# Fitting a minibinder to the aromatic face of a beta-xylosidase

How do you cover a sheet of aromatic side chains while satisfying the polar groups scattered among and around them? This site on a beta-xylosidase from Enterobacteriaceae presents tyrosine, tryptophan and phenylalanine rings alongside charged residues and exposed backbone. A binder has to match that uneven shape and make up for the hydrogen bonds to water that it displaces.

The target sequence, which may be one domain of the enzyme: MARRWQHFTFRSETRMQFSPVHFQQSAGLTCYYNSKNWSYCFVDYEEGKGRTIKVIQLDHNVPSWPLHEQPIPVPESAESIWLRVDVDTLVYRYSYSFDGETWHTVPVTFEAWKLSDDYIGGRGFFTGAFVGLHCEDISGDGCHADFDYFTYEPV

The starting design, a 91-residue minibinder: GARVLNGEYVLSDGTIVEVTVIDMKEFNRRIVVVAIVKEKPNGSLELHVFIYRYFRDETPTREELEEAFREAGVKNYEKTVEEILRFLRSS

All structures and binding outcomes here are computational estimates, and none has been measured.

The binder meets the target mainly through four strands. Each round mutates the best design so far, called the incumbent, and is judged against it.

## Round 1: Leucine in place of Thr20, valine in place of Arg29

This pair is predicted to bind far worse and is dropped. In the incumbent, Thr20 on the second strand hydrogen-bonds to the backbone of target Ser35, while Arg29 on the third rests against target Phe23. Leucine cannot make that bond and valine has little reach, but the variant has no reliable modelled pose, so neither explanation can be checked.

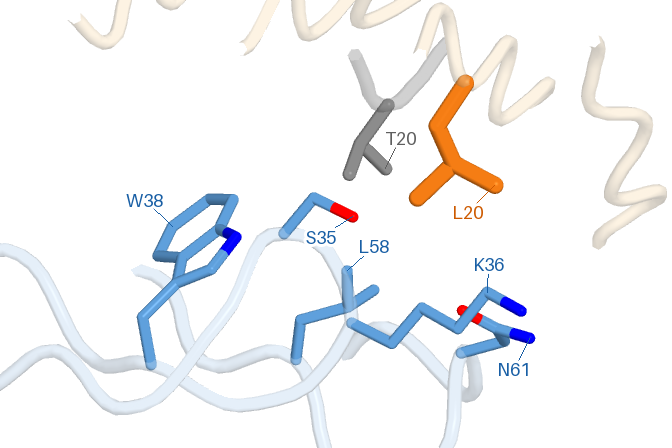
Leucine (orange) in place of binder Thr20 (gray), with target residues including Ser35, Lys36 and Trp38 in blue. Each close-up shows one of several predicted models, with close polar atoms joined by dashes; a bond that most other predictions lack is treated as absent in the text.

## Round 2: Phenylalanine in place of Ala35, tryptophan in place of Phe50

These mutations are predicted to be neutral, and the incumbent stays. Binder Ala35, on the third strand, touches target Tyr32; phenylalanine also reaches Asn34 and Ser35. Meanwhile binder Glu18 loses its hydrogen bond to Tyr32, which may cancel the extra packing. Either ring at position 50, on the fourth strand, only grazes target His134.

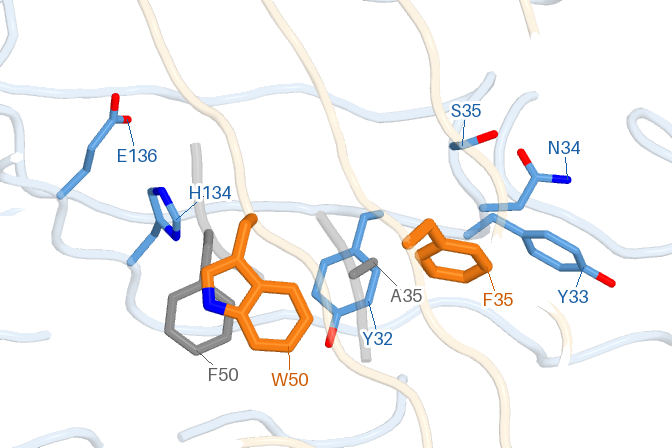
Phenylalanine in place of Ala35 and tryptophan in place of Phe50, with target Tyr32, Asn34, Ser35 and His134.

## Round 3: Leucine in place of Ala35, isoleucine in place of Phe50

Predicted binding is far weaker, so the pair is discarded. No dependable pose shows what becomes of the contacts with target Tyr32 and His134. Size alone is an unlikely cause, since larger rings are tolerated at both positions. The branched shape of either newcomer might fit poorly.

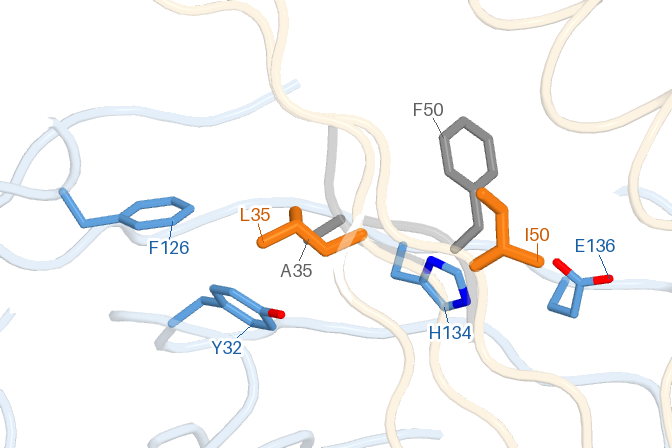
Leucine in place of Ala35 and isoleucine in place of Phe50, with target Tyr32 and His134.

## Round 4: Asparagine in place of Val49

This single mutation brings a large predicted loss and is rejected. Binder Val49, on the fourth strand, lies against target Tyr32 and makes a backbone hydrogen bond to target His134. The variant cannot be placed with confidence. Plausibly, a polar amide suits the aromatic surface poorly and supports the strand less well than valine.

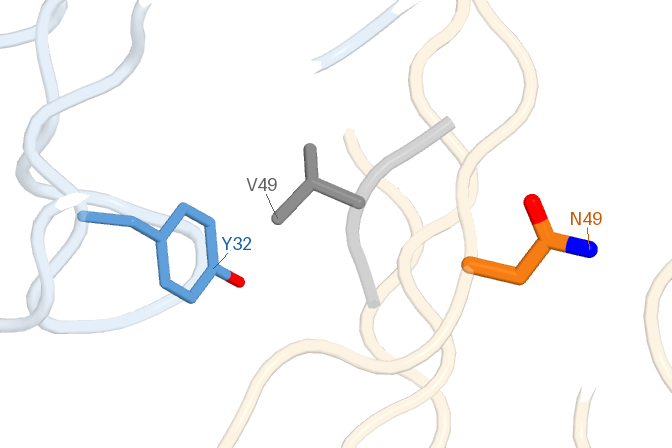
Asparagine in place of Val49 beside target Tyr32, with the variant laid onto the earlier design's pose.

## Round 5: Tyrosine in place of Phe27

Tyrosine is predicted to be beneficial, and this variant becomes the incumbent. From a binder loop, Phe27 leans on target Trp65 and His68. Tyrosine preserves that packing and adds a hydrogen bond to target Glu69. The gain probably comes from the hydroxyl, which finds a polar partner without sacrificing the ring.

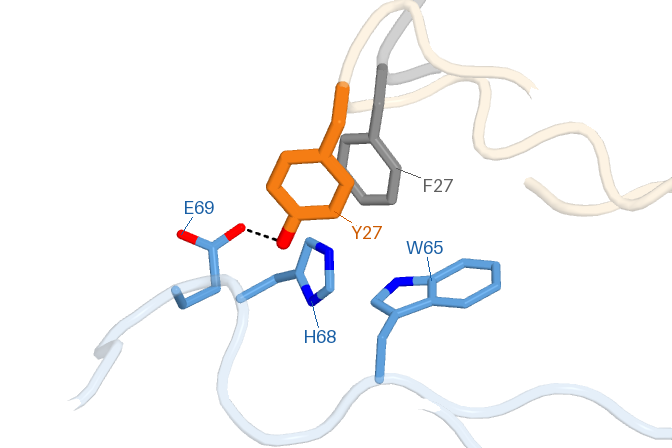
Tyrosine in place of Phe27, with target Trp65, His68 and Glu69.

## Round 6: Valine in place of Leu47

The variant ranks far worse and is set aside. Leu47, on the binder's fourth strand, spans target Tyr32 and Phe130, whereas valine reaches only Tyr32. Binder Glu18 also loses its hydrogen bond to Tyr32. Both side chains are hydrophobic, so length seems to matter here.

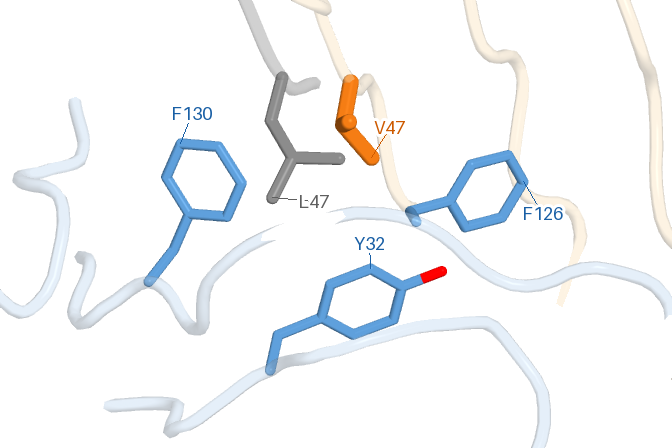
Valine in place of Leu47, with target Tyr32, Phe126 and Phe130.

## Round 7: Phenylalanine in place of Met24

Predicted binding is weaker, so methionine stays. Met24, on the binder's second strand, contacts target Trp65 and His68. Phenylalanine keeps Trp65 but trades His68 for Pro63 and Ser64, and binder Tyr27 loses its hydrogen bond to target Glu69. The rigid ring may disturb an arrangement that flexible methionine accommodates.

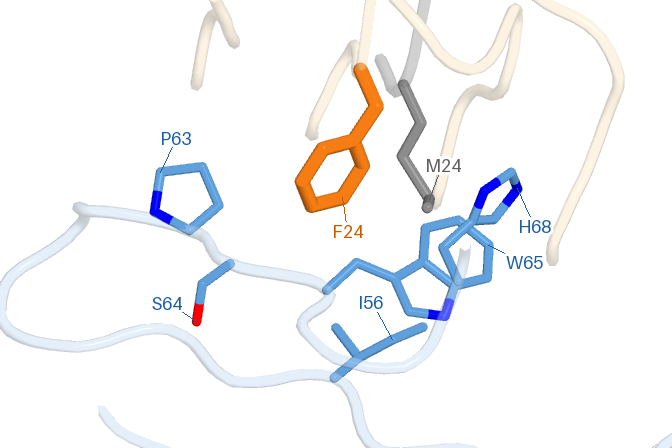
Phenylalanine in place of Met24, with target Pro63, Ser64, Trp65 and His68.

## Round 8: Phenylalanine in place of Val37, glutamate in place of Leu45

Together these give a predicted gain, and both are carried forward. Binder Val37, on the third strand, has no consistent target contact, while phenylalanine reaches Tyr32, Arg123, Phe125, Phe126 and Phe130. On the fourth strand, Leu45 merely touches target Arg4; glutamate forms a salt bridge with it and also lies against Phe126. Aromatic packing and charge pairing are both plausible sources of the gain, and this round cannot separate them.

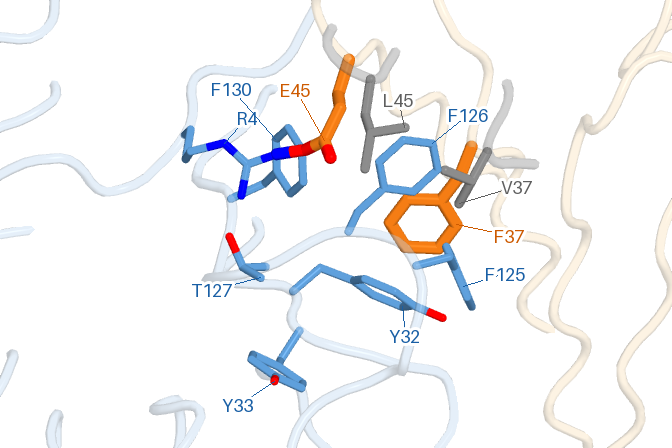
Glutamate in place of Leu45 and phenylalanine in place of Val37, with target Arg4, Tyr32, Phe126 and Phe130.

## Round 9: Leucine in place of both Tyr27 and Glu45

The double mutation is predicted to be deleterious and is not kept. Binder Leu27 still meets target Trp65 and His68 but loses Glu69. Binder Leu45 retains target Phe126 but cannot form the salt bridge to Arg4. Much of the packing survives, which points to the polar interactions, although binder Met24 also slips off target His68.

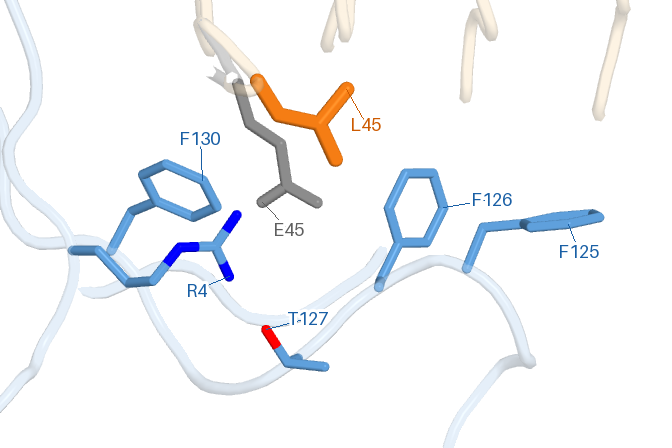
Leucine in place of Glu45, with target Arg4 and Phe126.

## Round 10: Alanine in place of Val33, tyrosine in place of Phe55

This variant is predicted to bind better and takes over as incumbent. The direct partners are unchanged: position 33 on the third strand touches target Trp38, and position 55 on the fourth touches target Phe23. Elsewhere, binder Thr20, Ile22 and Arg53 gain packing against target Trp38, Trp65 and Phe23, respectively. A smaller residue at 33 may let the sheet settle closer, though neither mutation is tested alone.

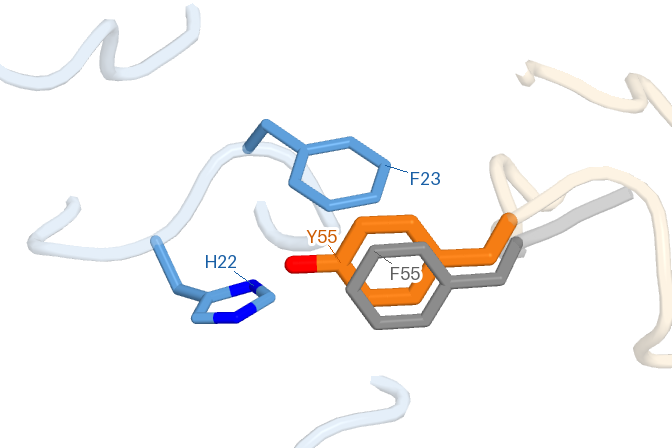
Tyrosine in place of Phe55, with target His22 and Phe23.

## Round 11: Methionine in place of Leu47

Predicted binding is about the same, and leucine remains. Methionine spans target Tyr32 and Phe130 just as leucine does. Set beside the valine result, this suggests that the position needs a hydrophobic chain long enough to reach Phe130, with some freedom of shape.

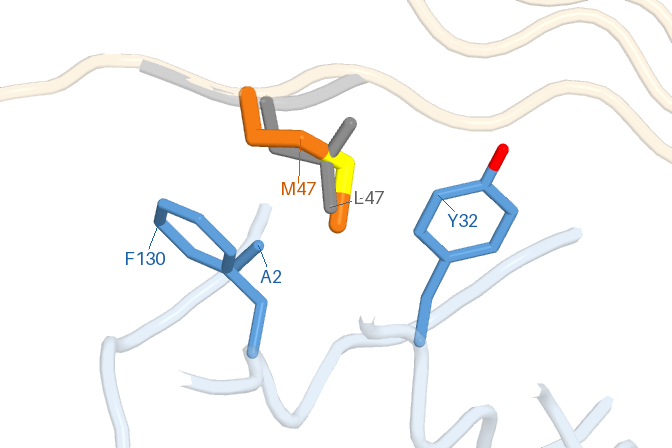
Methionine in place of Leu47, with target Ala2, Tyr32 and Phe130.

## Round 12: Asparagine in place of both Met24 and Ile51

The pair ranks worse, leaving the incumbent in place. Binder Asn24 keeps target Trp65 but loses His68, and binder Tyr27 parts from target Glu69. On the fourth strand, Asn51 retains isoleucine's contacts with target Tyr40 and His134, including the backbone hydrogen bond. The changes around position 24 echo round 7, but burying an amide at 51 could also carry a cost.

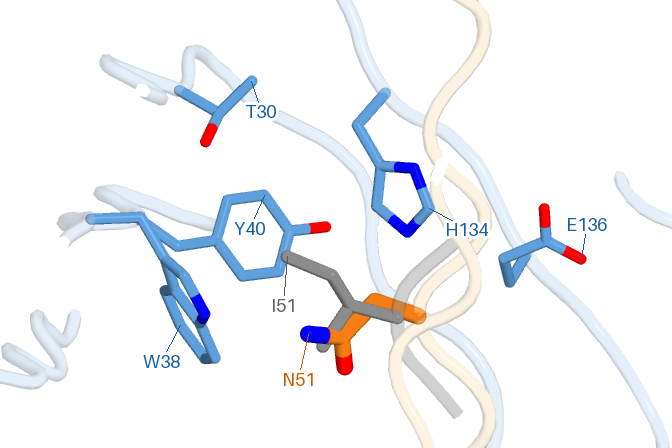
Asparagine in place of Ile51, with target Tyr40 and His134.

## Round 13: Valine in place of Phe37, phenylalanine in place of Tyr55

Restoring these starting residues is predicted to be neutral, so the incumbent holds. Binder Val37 gives up target Tyr32, Phe126 and Phe130, while Phe55 stays against target Phe23. This hints that Glu45 and Ala33 matter more to the gains of rounds 8 and 10, although the two reversions could offset each other.

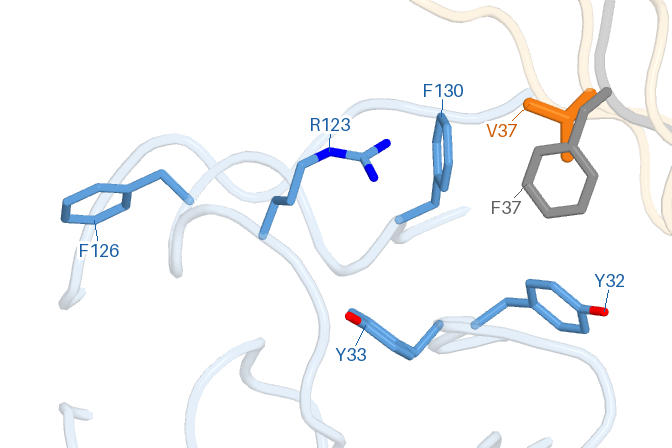
Valine in place of Phe37, with target Tyr32, Phe126 and Phe130.

## Round 14: Leucine in place of Phe37

The variant ranks level with the incumbent and is not adopted. Of the ring's target partners, leucine keeps Phe126 and loses Tyr32 and Phe130, while binder Leu47 picks up Phe126. The ring's broad packing apparently contributes less than its appearance suggests.

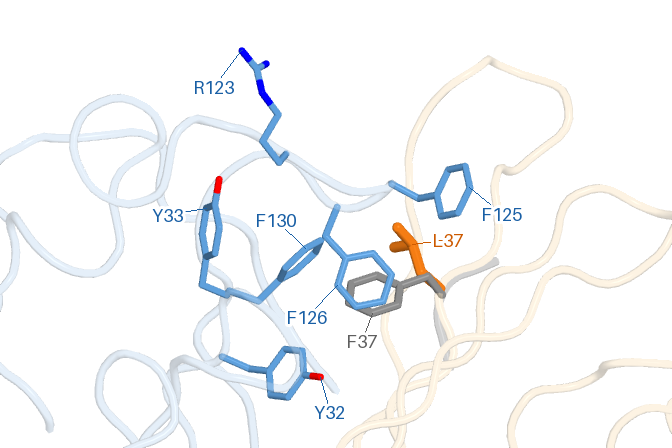
Leucine in place of Phe37, with target Tyr32, Phe126 and Phe130.

## Round 15: Phenylalanine in place of Ile22

A large predicted loss follows, and isoleucine is retained. Ile22, on the binder's second strand, sits among target Trp38, Pro63 and Trp65. Phenylalanine touches all of these and adds Leu58, so the local contacts do not explain the loss. Crowding may shift the binder: its Asn6 changes how it bonds to target Ser35, and its Glu58 loses a hydrogen bond to target Gln24.

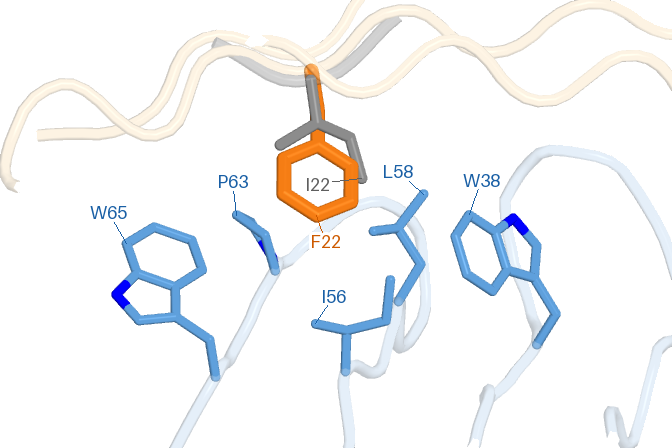
Phenylalanine in place of Ile22, with target Trp38, Leu58, Pro63 and Trp65.

## Round 16: Histidine in place of Tyr54

Histidine is predicted to be neutral and is not carried forward. Either ring at this fourth-strand position rests on target Ile138. Binder Arg53 loses its packing with target Phe23 and its backbone hydrogen bond to Gln24, while binder Tyr55 gains target His22. These shifts appear to be minor or to balance out.

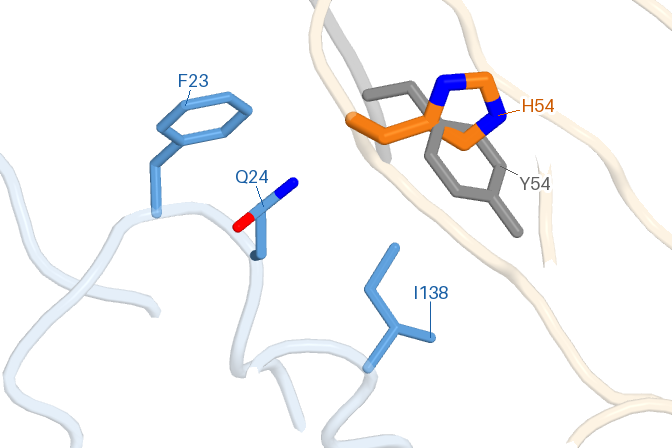
Histidine in place of Tyr54, with target Phe23, Gln24 and Ile138.

## Round 17: Proline in place of Asn6, aspartate in place of Glu18

This combination is predicted to bind worse and is dropped. Asn6, on the binder's first strand, hydrogen-bonds to target Ser35 and Asn61 and touches Lys36. Proline makes no lasting contact, and nearby binder Val4 leaves target Leu58, Asn61 and Pro63. On the second strand, the shorter Asp18 still bonds to target Ser35 and meets Phe126, but loses Tyr32 and Asn34. New contacts around target Arg123 seem not to compensate, and either mutation could be responsible.

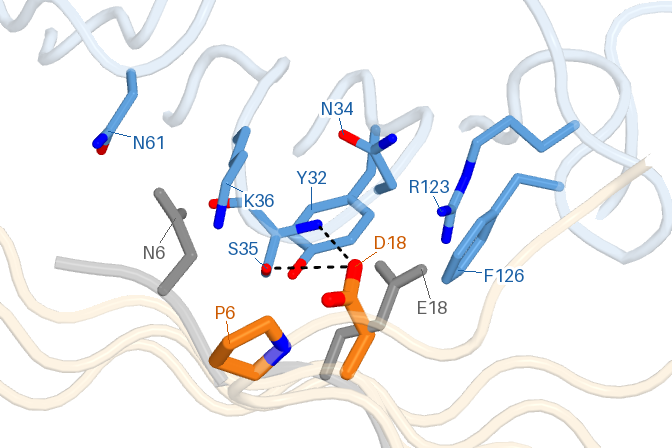
Aspartate in place of Glu18 and proline in place of Asn6, with target Tyr32, Ser35, Lys36 and Asn61.

## Round 18: Methionine in place of Phe37, threonine in place of Phe50

Predicted binding is essentially unchanged, and the incumbent stands. Binder Met37 only brushes target Arg4 and Phe130, giving up the ring's packing. Binder Thr50 contacts target His134 and Glu136, where phenylalanine scarcely reaches His134. The effects could cancel, but tolerance at both positions also fits the neutral results of rounds 2 and 14.

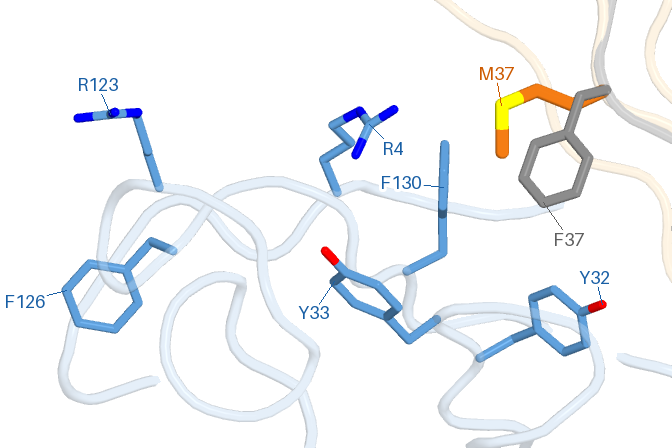
Methionine in place of Phe37, with target Arg4, Tyr32, Phe126 and Phe130.

## The resulting design

The best design overall comes from round 10. It carries tyrosine in place of Phe27, alanine in place of Val33, phenylalanine in place of Val37, glutamate in place of Leu45 and tyrosine in place of Phe55. It ranks far better than the start, and its interface is predicted with confidence.

Its sequence: GARVLNGEYVLSDGTIVEVTVIDMKEYNRRIVAVAIFKEKPNGSEELHVFIYRYYRDETPTREELEEAFREAGVKNYEKTVEEILRFLRSS

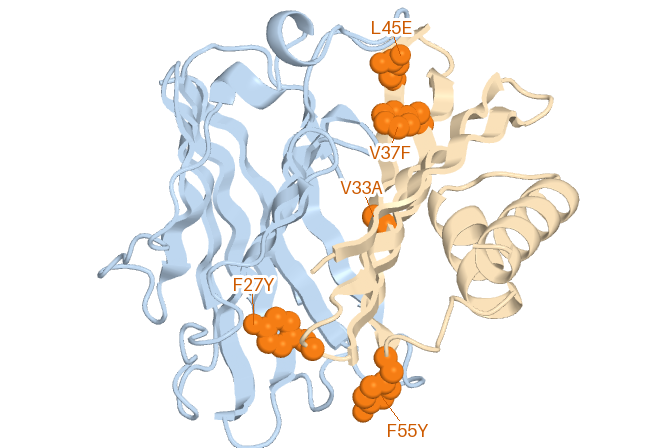
The whole final complex, with the target in pale blue, the binder in pale orange and the side chains that differ from the start as orange spheres.

## What this target wants from a binder

The predictions favor a hydrophobic center with carefully sized side chains. That means valine at binder position 49 against target Tyr32, leucine or methionine at 47 reaching Phe130, and isoleucine at 22 among Trp38, Pro63 and Trp65. Flexible methionine suits position 24, and a small residue may help at 33. Backbone hydrogen bonds from binder Val49 and Ile51 to target His134 accompany this packing.

Around that center, they favor polar groups with specific partners, most clearly binder Tyr27 with target Glu69 and probably binder Glu45 with target Arg4. The hydrogen bonds of binder Asn6, Glu18 and Thr20 near target Ser35 look worth preserving, though each residue is changed only as part of a pair. Binder Arg53 forms a modelled salt bridge with target Asp44, whose value is untested.

Binder position 37 accepts several hydrophobic side chains, and 50, 54 and 55 appear to allow some variation. The predictions argue against shortening Leu47 to valine, putting asparagine at 49, forcing phenylalanine into 22 or 24, and exchanging the polar residues at both 27 and 45 for leucine.